# Tuning a nanobody against a bacterial SH3 domain

Our target is a bacterial protein containing an SH3 domain. The site is a patch of beta strands and the loops next to them.

Here is the target: MSRYALLGLGVAASVLVAQAMPATAQRTGRCIVSDPTGTRLNVRNAPQGDVIGRLRNGTEVRIIDTARDHKGQPWAYVGYWRGGRIGWVFREFISCY

And here is our starting binder, a nanobody: QVQLQESGGGLVQPGGSLRLSCAASGLISSITTMSWYRQAPGKERELVATTLSISDFIQYADSVKGRFTISRDNAKNTVSLQMNSLKPEDTAVYYCNLIEVVNRRGRRYWGQGTQVTVSS

Structure prediction before any mutation:
Amino acid sequence: MSRYALLGLGVAASVLVAQAMPATAQRTGRCIVSDPTGTRLNVRNAPQGDVIGRLRNGTEVRIIDTARDHKGQPWAYVGYWRGGRIGWVFREFISCY
Amino acid sequence: QVQLQESGGGLVQPGGSLRLSCAASGLISSITTMSWYRQAPGKERELVATTLSISDFIQYADSVKGRFTISRDNAKNTVSLQMNSLKPEDTAVYYCNLIEVVNRRGRRYWGQGTQVTVSS
């Protein structure tokens, strides 16, 4: 749905917008940690980087950015759904609504 | 490799029930996440329910809590979704999704989908 809004035409013209809605209100990016190993999901300082923390299954997060590591594995930079930034996690171990 | 086959969809009246089933074949690991997603016409696919093979973790979308129950049979590598008190808003194609962990990597697989239509 929002894919077309990424056309990059955006927004040179925030002035053009009739909609003054905050950008964050448009996202449907609520996700949960669902690590199939049953353990806590490692949080890292970079894709394949050092572990800096862990998240429990069921923790609600949002994806802020994505990247792939040198082996092509997908990673997501996440923050708490209604909170601050956390770090990088395996993309496949989160499930998004 | 891994293949997922959904079944159990159909046409049902509001307030009715359906039970979906998804059987996985070709797995080489017992460590999995199995989930149901759904996609209504003109909408993005959304998570409905998820469960893990090696723990009691279960999560539901808010819109289905109390009406839907996910369960799994690890011996048969099958996940089911009992759908009660169905509403027209539940009309969608329902997809089974599996993540299999092999060598510390997740591999994601999707089924072909099964149609659920709730209509009077």

We number each chain sequentially, without an antibody numbering scheme. Every structure and binding outcome you will meet is a computer prediction, not a measurement.

At the outset, the binder's CDR1 and CDR2 loops gather around the target's Pro36 and Thr37. CDR3 reaches the target's Glu92 and Phe93, and the framework meets its Arg30 and Tyr97. Each step mutates the best design so far, which we call the parent.

## T33K/G106A

We annotate T33K/G106A as affinity-enhancing in the prediction. In CDR1, Thr33 simply rests on the target's Pro36. Lysine keeps that contact and adds hydrogen bonds to the side chains of Ser34 and Ser95 and the backbone of Ser34 and Glu92, oxygen-rich surroundings that plausibly suit its positive tip. In CDR3, Gly106 hardly meets the target, whereas alanine lies against Phe90 and Glu92 and makes a backbone hydrogen bond to Gln73. The binder also repositions, and we cannot divide the credit. Both mutations go forward.

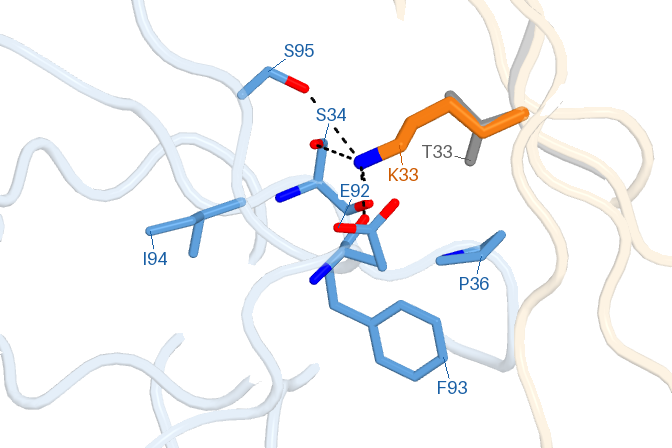
T33K near the target's Ser34, Pro36, Glu92 and Ser95, with the old binder laid onto the new pose, the old side chain gray, the new orange and target residues blue. Dashes in these pictures mark polar contacts in a single prediction; some don't hold up in repeat predictions, and the text doesn't count them.

## I99F

Should we adopt I99F, the target is predicted to be held more weakly. This CDR3 isoleucine touches the target's Glu92, and phenylalanine reaches Pro36 and Phe93 as well. Meanwhile the binder's Lys33 loses its contact with Pro36. The ring may crowd that lysine, though the contacts do not settle it. We keep isoleucine.

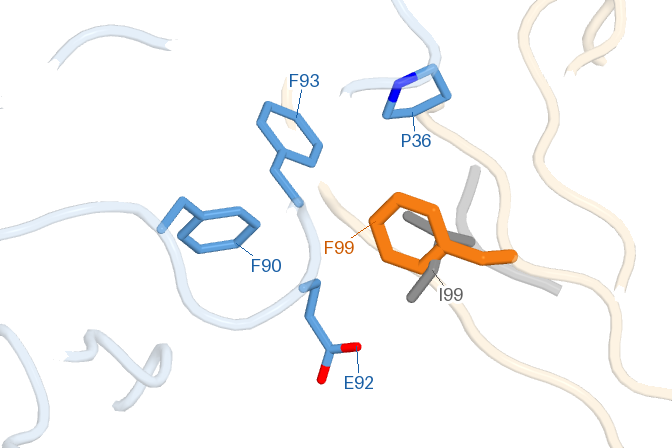
I99F beside the target's Pro36, Glu92 and Phe93.

## L52F/I54L/F57Y/V101P

If we introduce L52F/I54L/F57Y/V101P, the binder is expected to bind far less strongly. In the parent, the three CDR2 residues cover the target's Ser34, Pro36, Thr37, Asn57 and Gly58, while Val101 in CDR3 meets Thr37 and Phe93. The variant has no reliable placement, so we have no new contacts to read. Proline could distort CDR3, but any of these mutations might contribute. The parent stays.

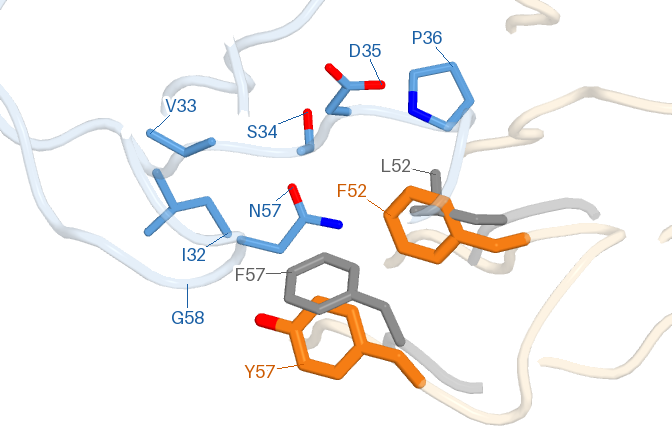
F57Y and L52F near the target's Ser34, Pro36, Asn57 and Gly58.

## K33T/I54T/F57Y/R105H

Through K33T/I54T/F57Y/R105H, predicted affinity falls. Returning the binder's position 33 to threonine removes the lysine's hydrogen bonds. Thr54 trades nonpolar contact with the target's Pro36 and Thr37 for a hydrogen bond to the Pro36 backbone. Tyr57 keeps phenylalanine's partners, and His105 in CDR3 settles against the target's Lys71 and Gln73, which arginine only grazed. Losing the lysine is a plausible cause, although it is not isolated and the binder moves too. We keep none of these.

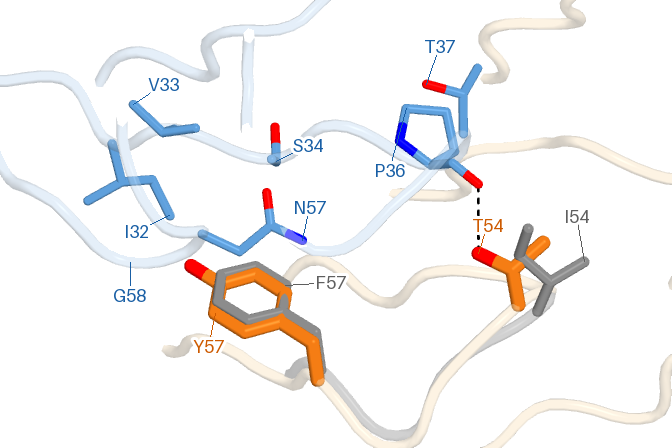
F57Y and I54T near the target's Pro36, Thr37, Asn57 and Gly58.

## T50F

Judged against the parent, the T50F variant's predicted hold is far firmer. Thr50, in CDR2, has no lasting contact with the target. Phenylalanine reaches across to the target's Ser34 and Ser95, and the binder's Tyr60 gains a backbone hydrogen bond to the target's Tyr97. Notice that serines are polar but small, so there is presumably room over them for a flat ring to fill. This mutation acts alone, and it gives us our new parent.

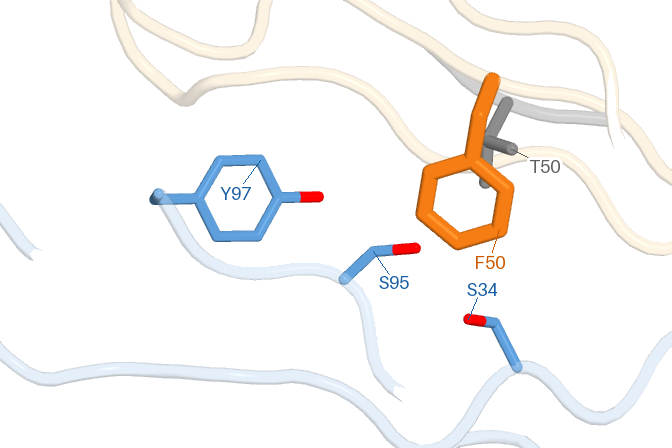
T50F beside the target's Ser34, Ser95 and Tyr97.

## F50N

For F50N, the computed annotation is affinity-reducing. Asparagine hydrogen-bonds to the target's Ser95, but gives up the ring's close fit over that residue and Ser34. We can infer that covering this surface is worth more than offering it a polar partner. Phenylalanine stays.

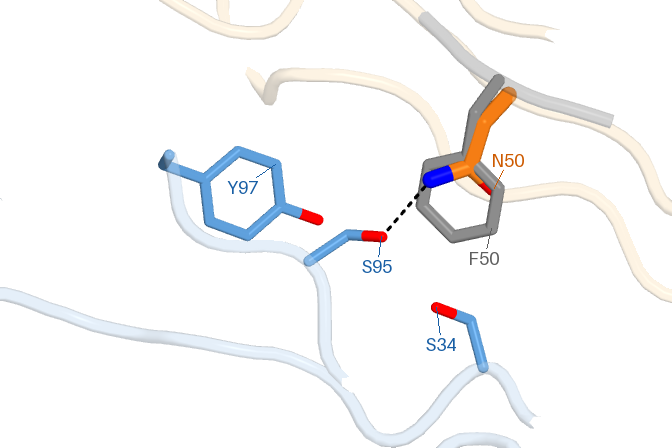
F50N beside the target's Ser34, Ser95 and Tyr97.

## L52I/F57Q/Q59M/R105N

Should we adopt L52I/F57Q/Q59M/R105N, the modelled grip becomes far weaker. The binder's Ile52 meets the target's Pro36 just as leucine does. Gln57 hydrogen-bonds to Asn57 and the Val33 backbone of the target, but abandons Ile32, Ser34 and Gly58. Met59 leans more fully on the target's Tyr97, while Asn105 withdraws from its Lys71. The binder's Tyr60 also loses its hydrogen bond. Reduced nonpolar coverage at position 57 is one possible cause among several, and we keep the parent.

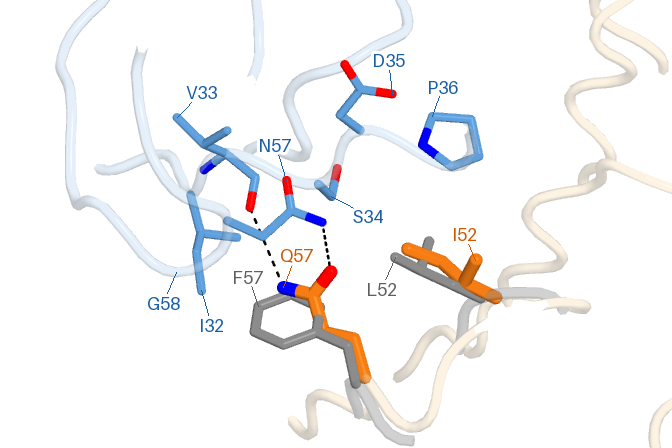
F57Q and L52I near the target's Val33, Pro36 and Asn57.

## F57M

If we make F57M, the binder is predicted to bind about as strongly as before. Methionine retains contact with the target's Ser34 and Asn57 while letting go of Ile32 and Gly58. So an aromatic ring seems dispensable here, and a flexible nonpolar chain can serve. With no clear gain, we retain phenylalanine.

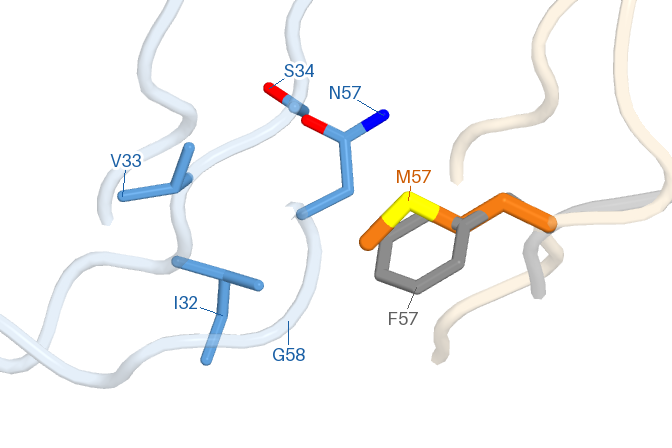
F57M among the target's Ile32, Ser34, Asn57 and Gly58.

## F57W/V101L

With F57W/V101L, computed affinity drops. Tryptophan finds the same target residues as phenylalanine, despite its size. The binder's Leu101 keeps the target's Phe93 but loses Pro36, and the hydrogen bond from the binder's Tyr60 disappears. Either larger side chain may disturb the fit, and we cannot say which. The parent is unchanged.

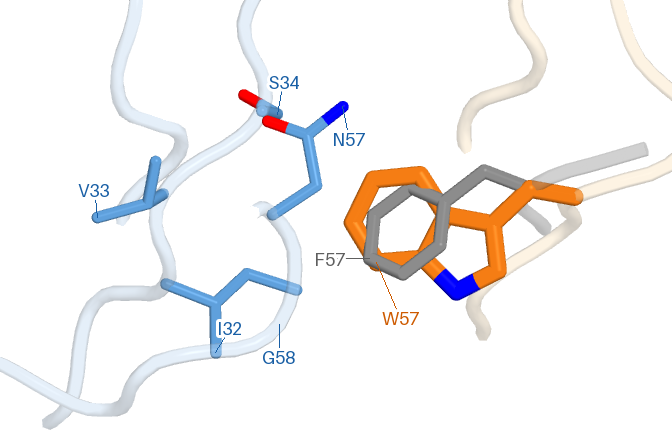
F57W among the target's Ile32, Ser34, Asn57 and Gly58.

## F50T/R105E

Against the parent, the F50T/R105E variant has a looser predicted hold. The binder's Thr50 only brushes the target's Ser95, leaving the ring's place largely empty. Glu105 removes a positive charge near the target's Lys71, which sounds helpful, yet it scarcely reaches that lysine. Losing the ring could explain the result, given what we have seen at position 50. We keep neither mutation.

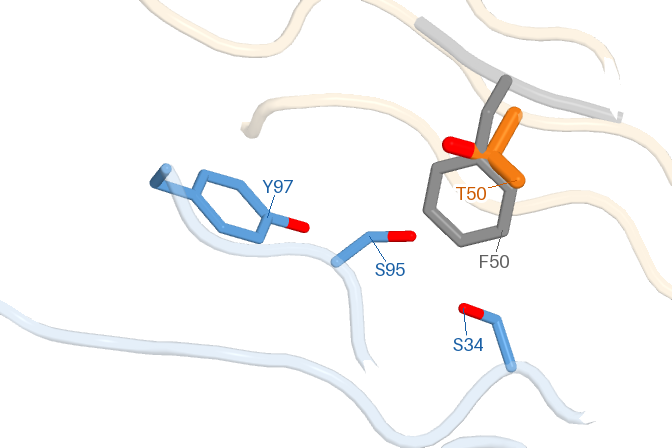
F50T beside the target's Ser34, Ser95 and Tyr97.

## T32Y/A106T

The prediction marks T32Y/A106T as strongly affinity-reducing. In the parent, Thr32 of CDR1 grazes the target's Pro36, and Ala106 sits against its Glu92 with a backbone hydrogen bond to Gln73. Both replacements are larger and might crowd the interface or reshape a loop. With no trustworthy arrangement for the complex, that remains a guess. The parent stays.

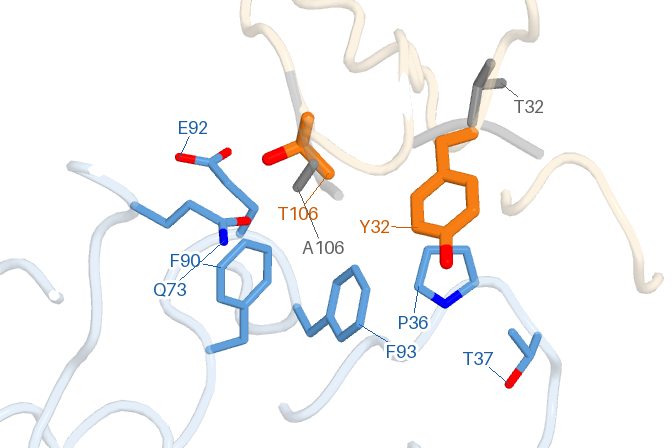
A106T and T32Y near the target's Pro36, Gln73 and Glu92.

## L52F

Should we adopt L52F alone, we expect the target to be held about equally tightly. Leucine touches the target's Pro36, and phenylalanine extends to Ser34, Asp35 and Asn57. But the binder's Phe57 loses Ser34, its Val101 loses Pro36, and its Tyr60 loses the bond to Tyr97. Gains and losses appear to cancel, so we keep leucine.

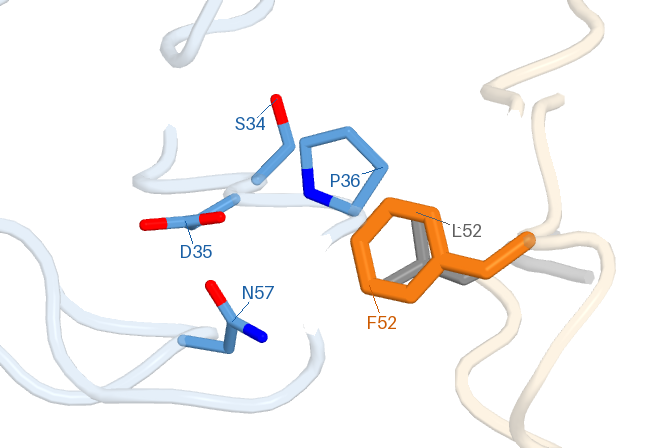
L52F beside the target's Ser34, Asp35, Pro36 and Asn57.

## I31R/F50R/F57W/R104K

If we apply I31R/F50R/F57W/R104K, the binder is predicted to bind much less strongly, and it cannot be placed with confidence. Arginines replace Ile31, which lies on the target's Pro36 and Thr37, and Phe50, which covers its Ser34 and Ser95. Burying charges there is probably costly. We also enlarge the binder's Phe57 and alter its peripheral Arg104, so no single mutation takes the blame. Nothing carries forward.

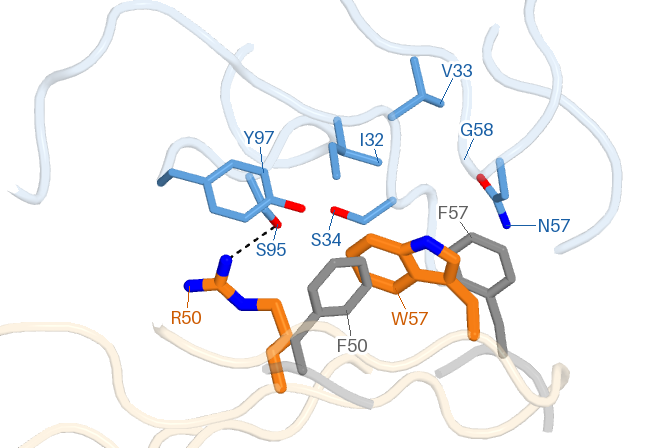
F57W and F50R near the target's Ser34, Asn57 and Ser95.

## T32N/L52I/A106G/R108E

Through T32N/L52I/A106G/R108E, predicted affinity rises. The binder's Asn32 and Ile52 meet the target's Pro36 much as their predecessors do. The visible change is in CDR3, as the binder resettles. Gly106 hydrogen-bonds through its backbone to the target's Glu92, where alanine bonded to Gln73. Glu108 makes no lasting contact, giving up arginine's salt bridge to Glu92 but also its repulsion from the target's Arg91.

Now the binder's Arg105 gains a salt bridge to the target's Asp69, while its Ile31 leaves Pro36 and Thr37. Glycine's flexibility may permit this rearrangement, but nothing isolates it. All four mutations enter the new parent.

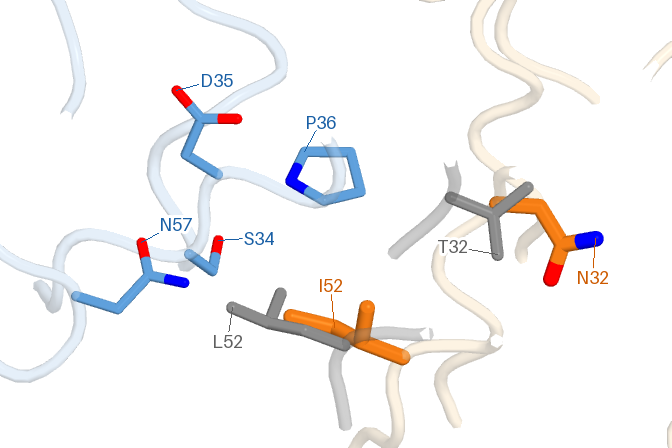
L52I and T32N near the target's Ser34, Asp35, Pro36 and Asn57.

## K33S/I52S/R104G/E108R

Compared with this parent, the K33S/I52S/R104G/E108R variant's modelled hold is far looser, and no dependable complex emerges. Serine is probably too short to reproduce the hydrogen bonds of the binder's Lys33, or to cover the target's Pro36 as Ile52 does. The binder's positions 104 and 108 have little direct contact to lose, though they could affect the shape of CDR3. We cannot separate these effects, and we keep the parent.

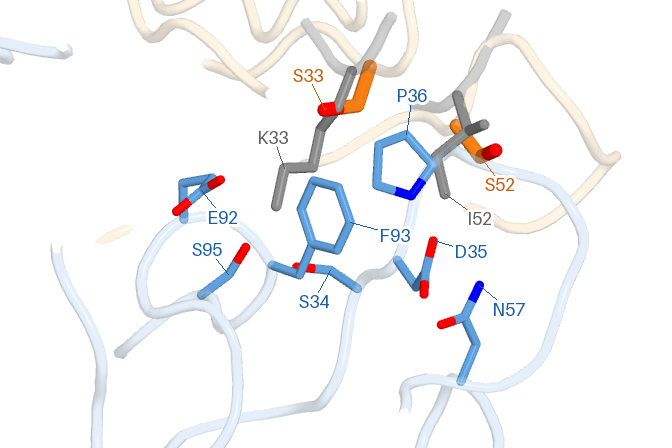
K33S and I52S near the target's Ser34, Pro36, Glu92 and Ser95, with the variant laid onto the earlier design's pose.

## R105E

Our computed annotation for R105E is affinity-reducing. In this parent, Arg105 forms salt bridges with the target's Asp69 and Glu92, lies along Gln73 and Phe90, and hydrogen-bonds to the Pro74 backbone. Glutamate exchanges all that for a salt bridge to the target's Lys71. The binder shifts, its Gly106 loses its hydrogen bond, and its Glu108 comes near the like-charged Glu92 of the target. This acidic patch appears to prefer a positive partner, so arginine stays.

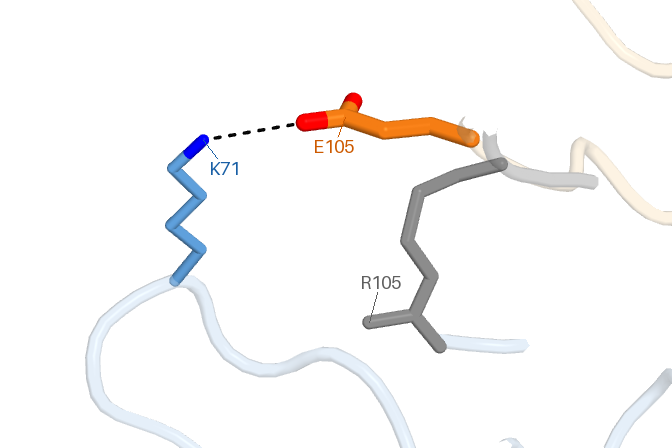
R105E beside the target's Lys71, with the old binder laid onto the new pose.

## What this target wants

Our best design carries T32N/T33K/T50F/L52I/R108E, with position 106 back at glycine. It is predicted to bind far better than the starting nanobody, with a confidently modelled interface.

Here is its sequence: QVQLQESGGGLVQPGGSLRLSCAASGLISSINKMSWYRQAPGKERELVAFTISISDFIQYADSVKGRFTISRDNAKNTVSLQMNSLKPEDTAVYYCNLIEVVNRRGREYWGQGTQVTVSS

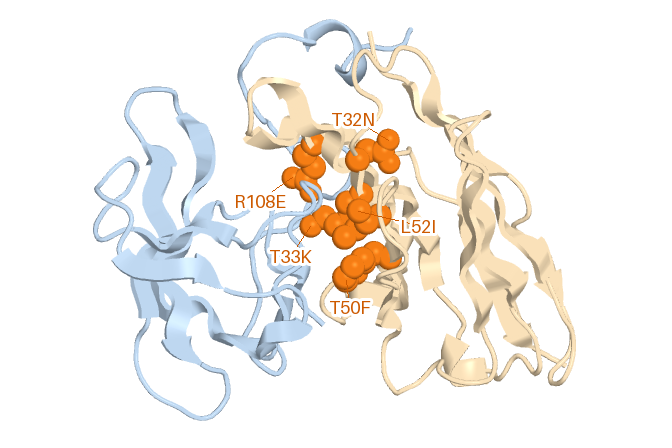
The whole final complex, with the target pale blue, the binder pale orange and the side chains that differ from the start as orange spheres.

The predictions most clearly favor an aromatic ring at binder position 50, over the target's Ile32, Ser34 and Ser95. They also favor arginine at 105, reaching the target's Asp69 and Glu92 in the final arrangement. Lysine at 33 supplies hydrogen bonds around the target's Ser34, Glu92 and Ser95, though it is never tested alone.

Around these, the predictions favor nonpolar side chains at binder positions 52, 54 and 101 against the target's Pro36 and Thr37, phenylalanine or methionine at 57, isoleucine at 99, and a small residue at 106. The framework's Glu44 and Asp62 add salt bridges to the target's Arg27 and Arg30.

As for what to avoid, the predictions disfavor a small polar residue at binder position 50, a negative charge at 105 and a ring at 99. Combinations that shorten Lys33 also fare poorly. And touching more of the target is no guarantee: extra bulk can gain new partners while its neighbors lose theirs.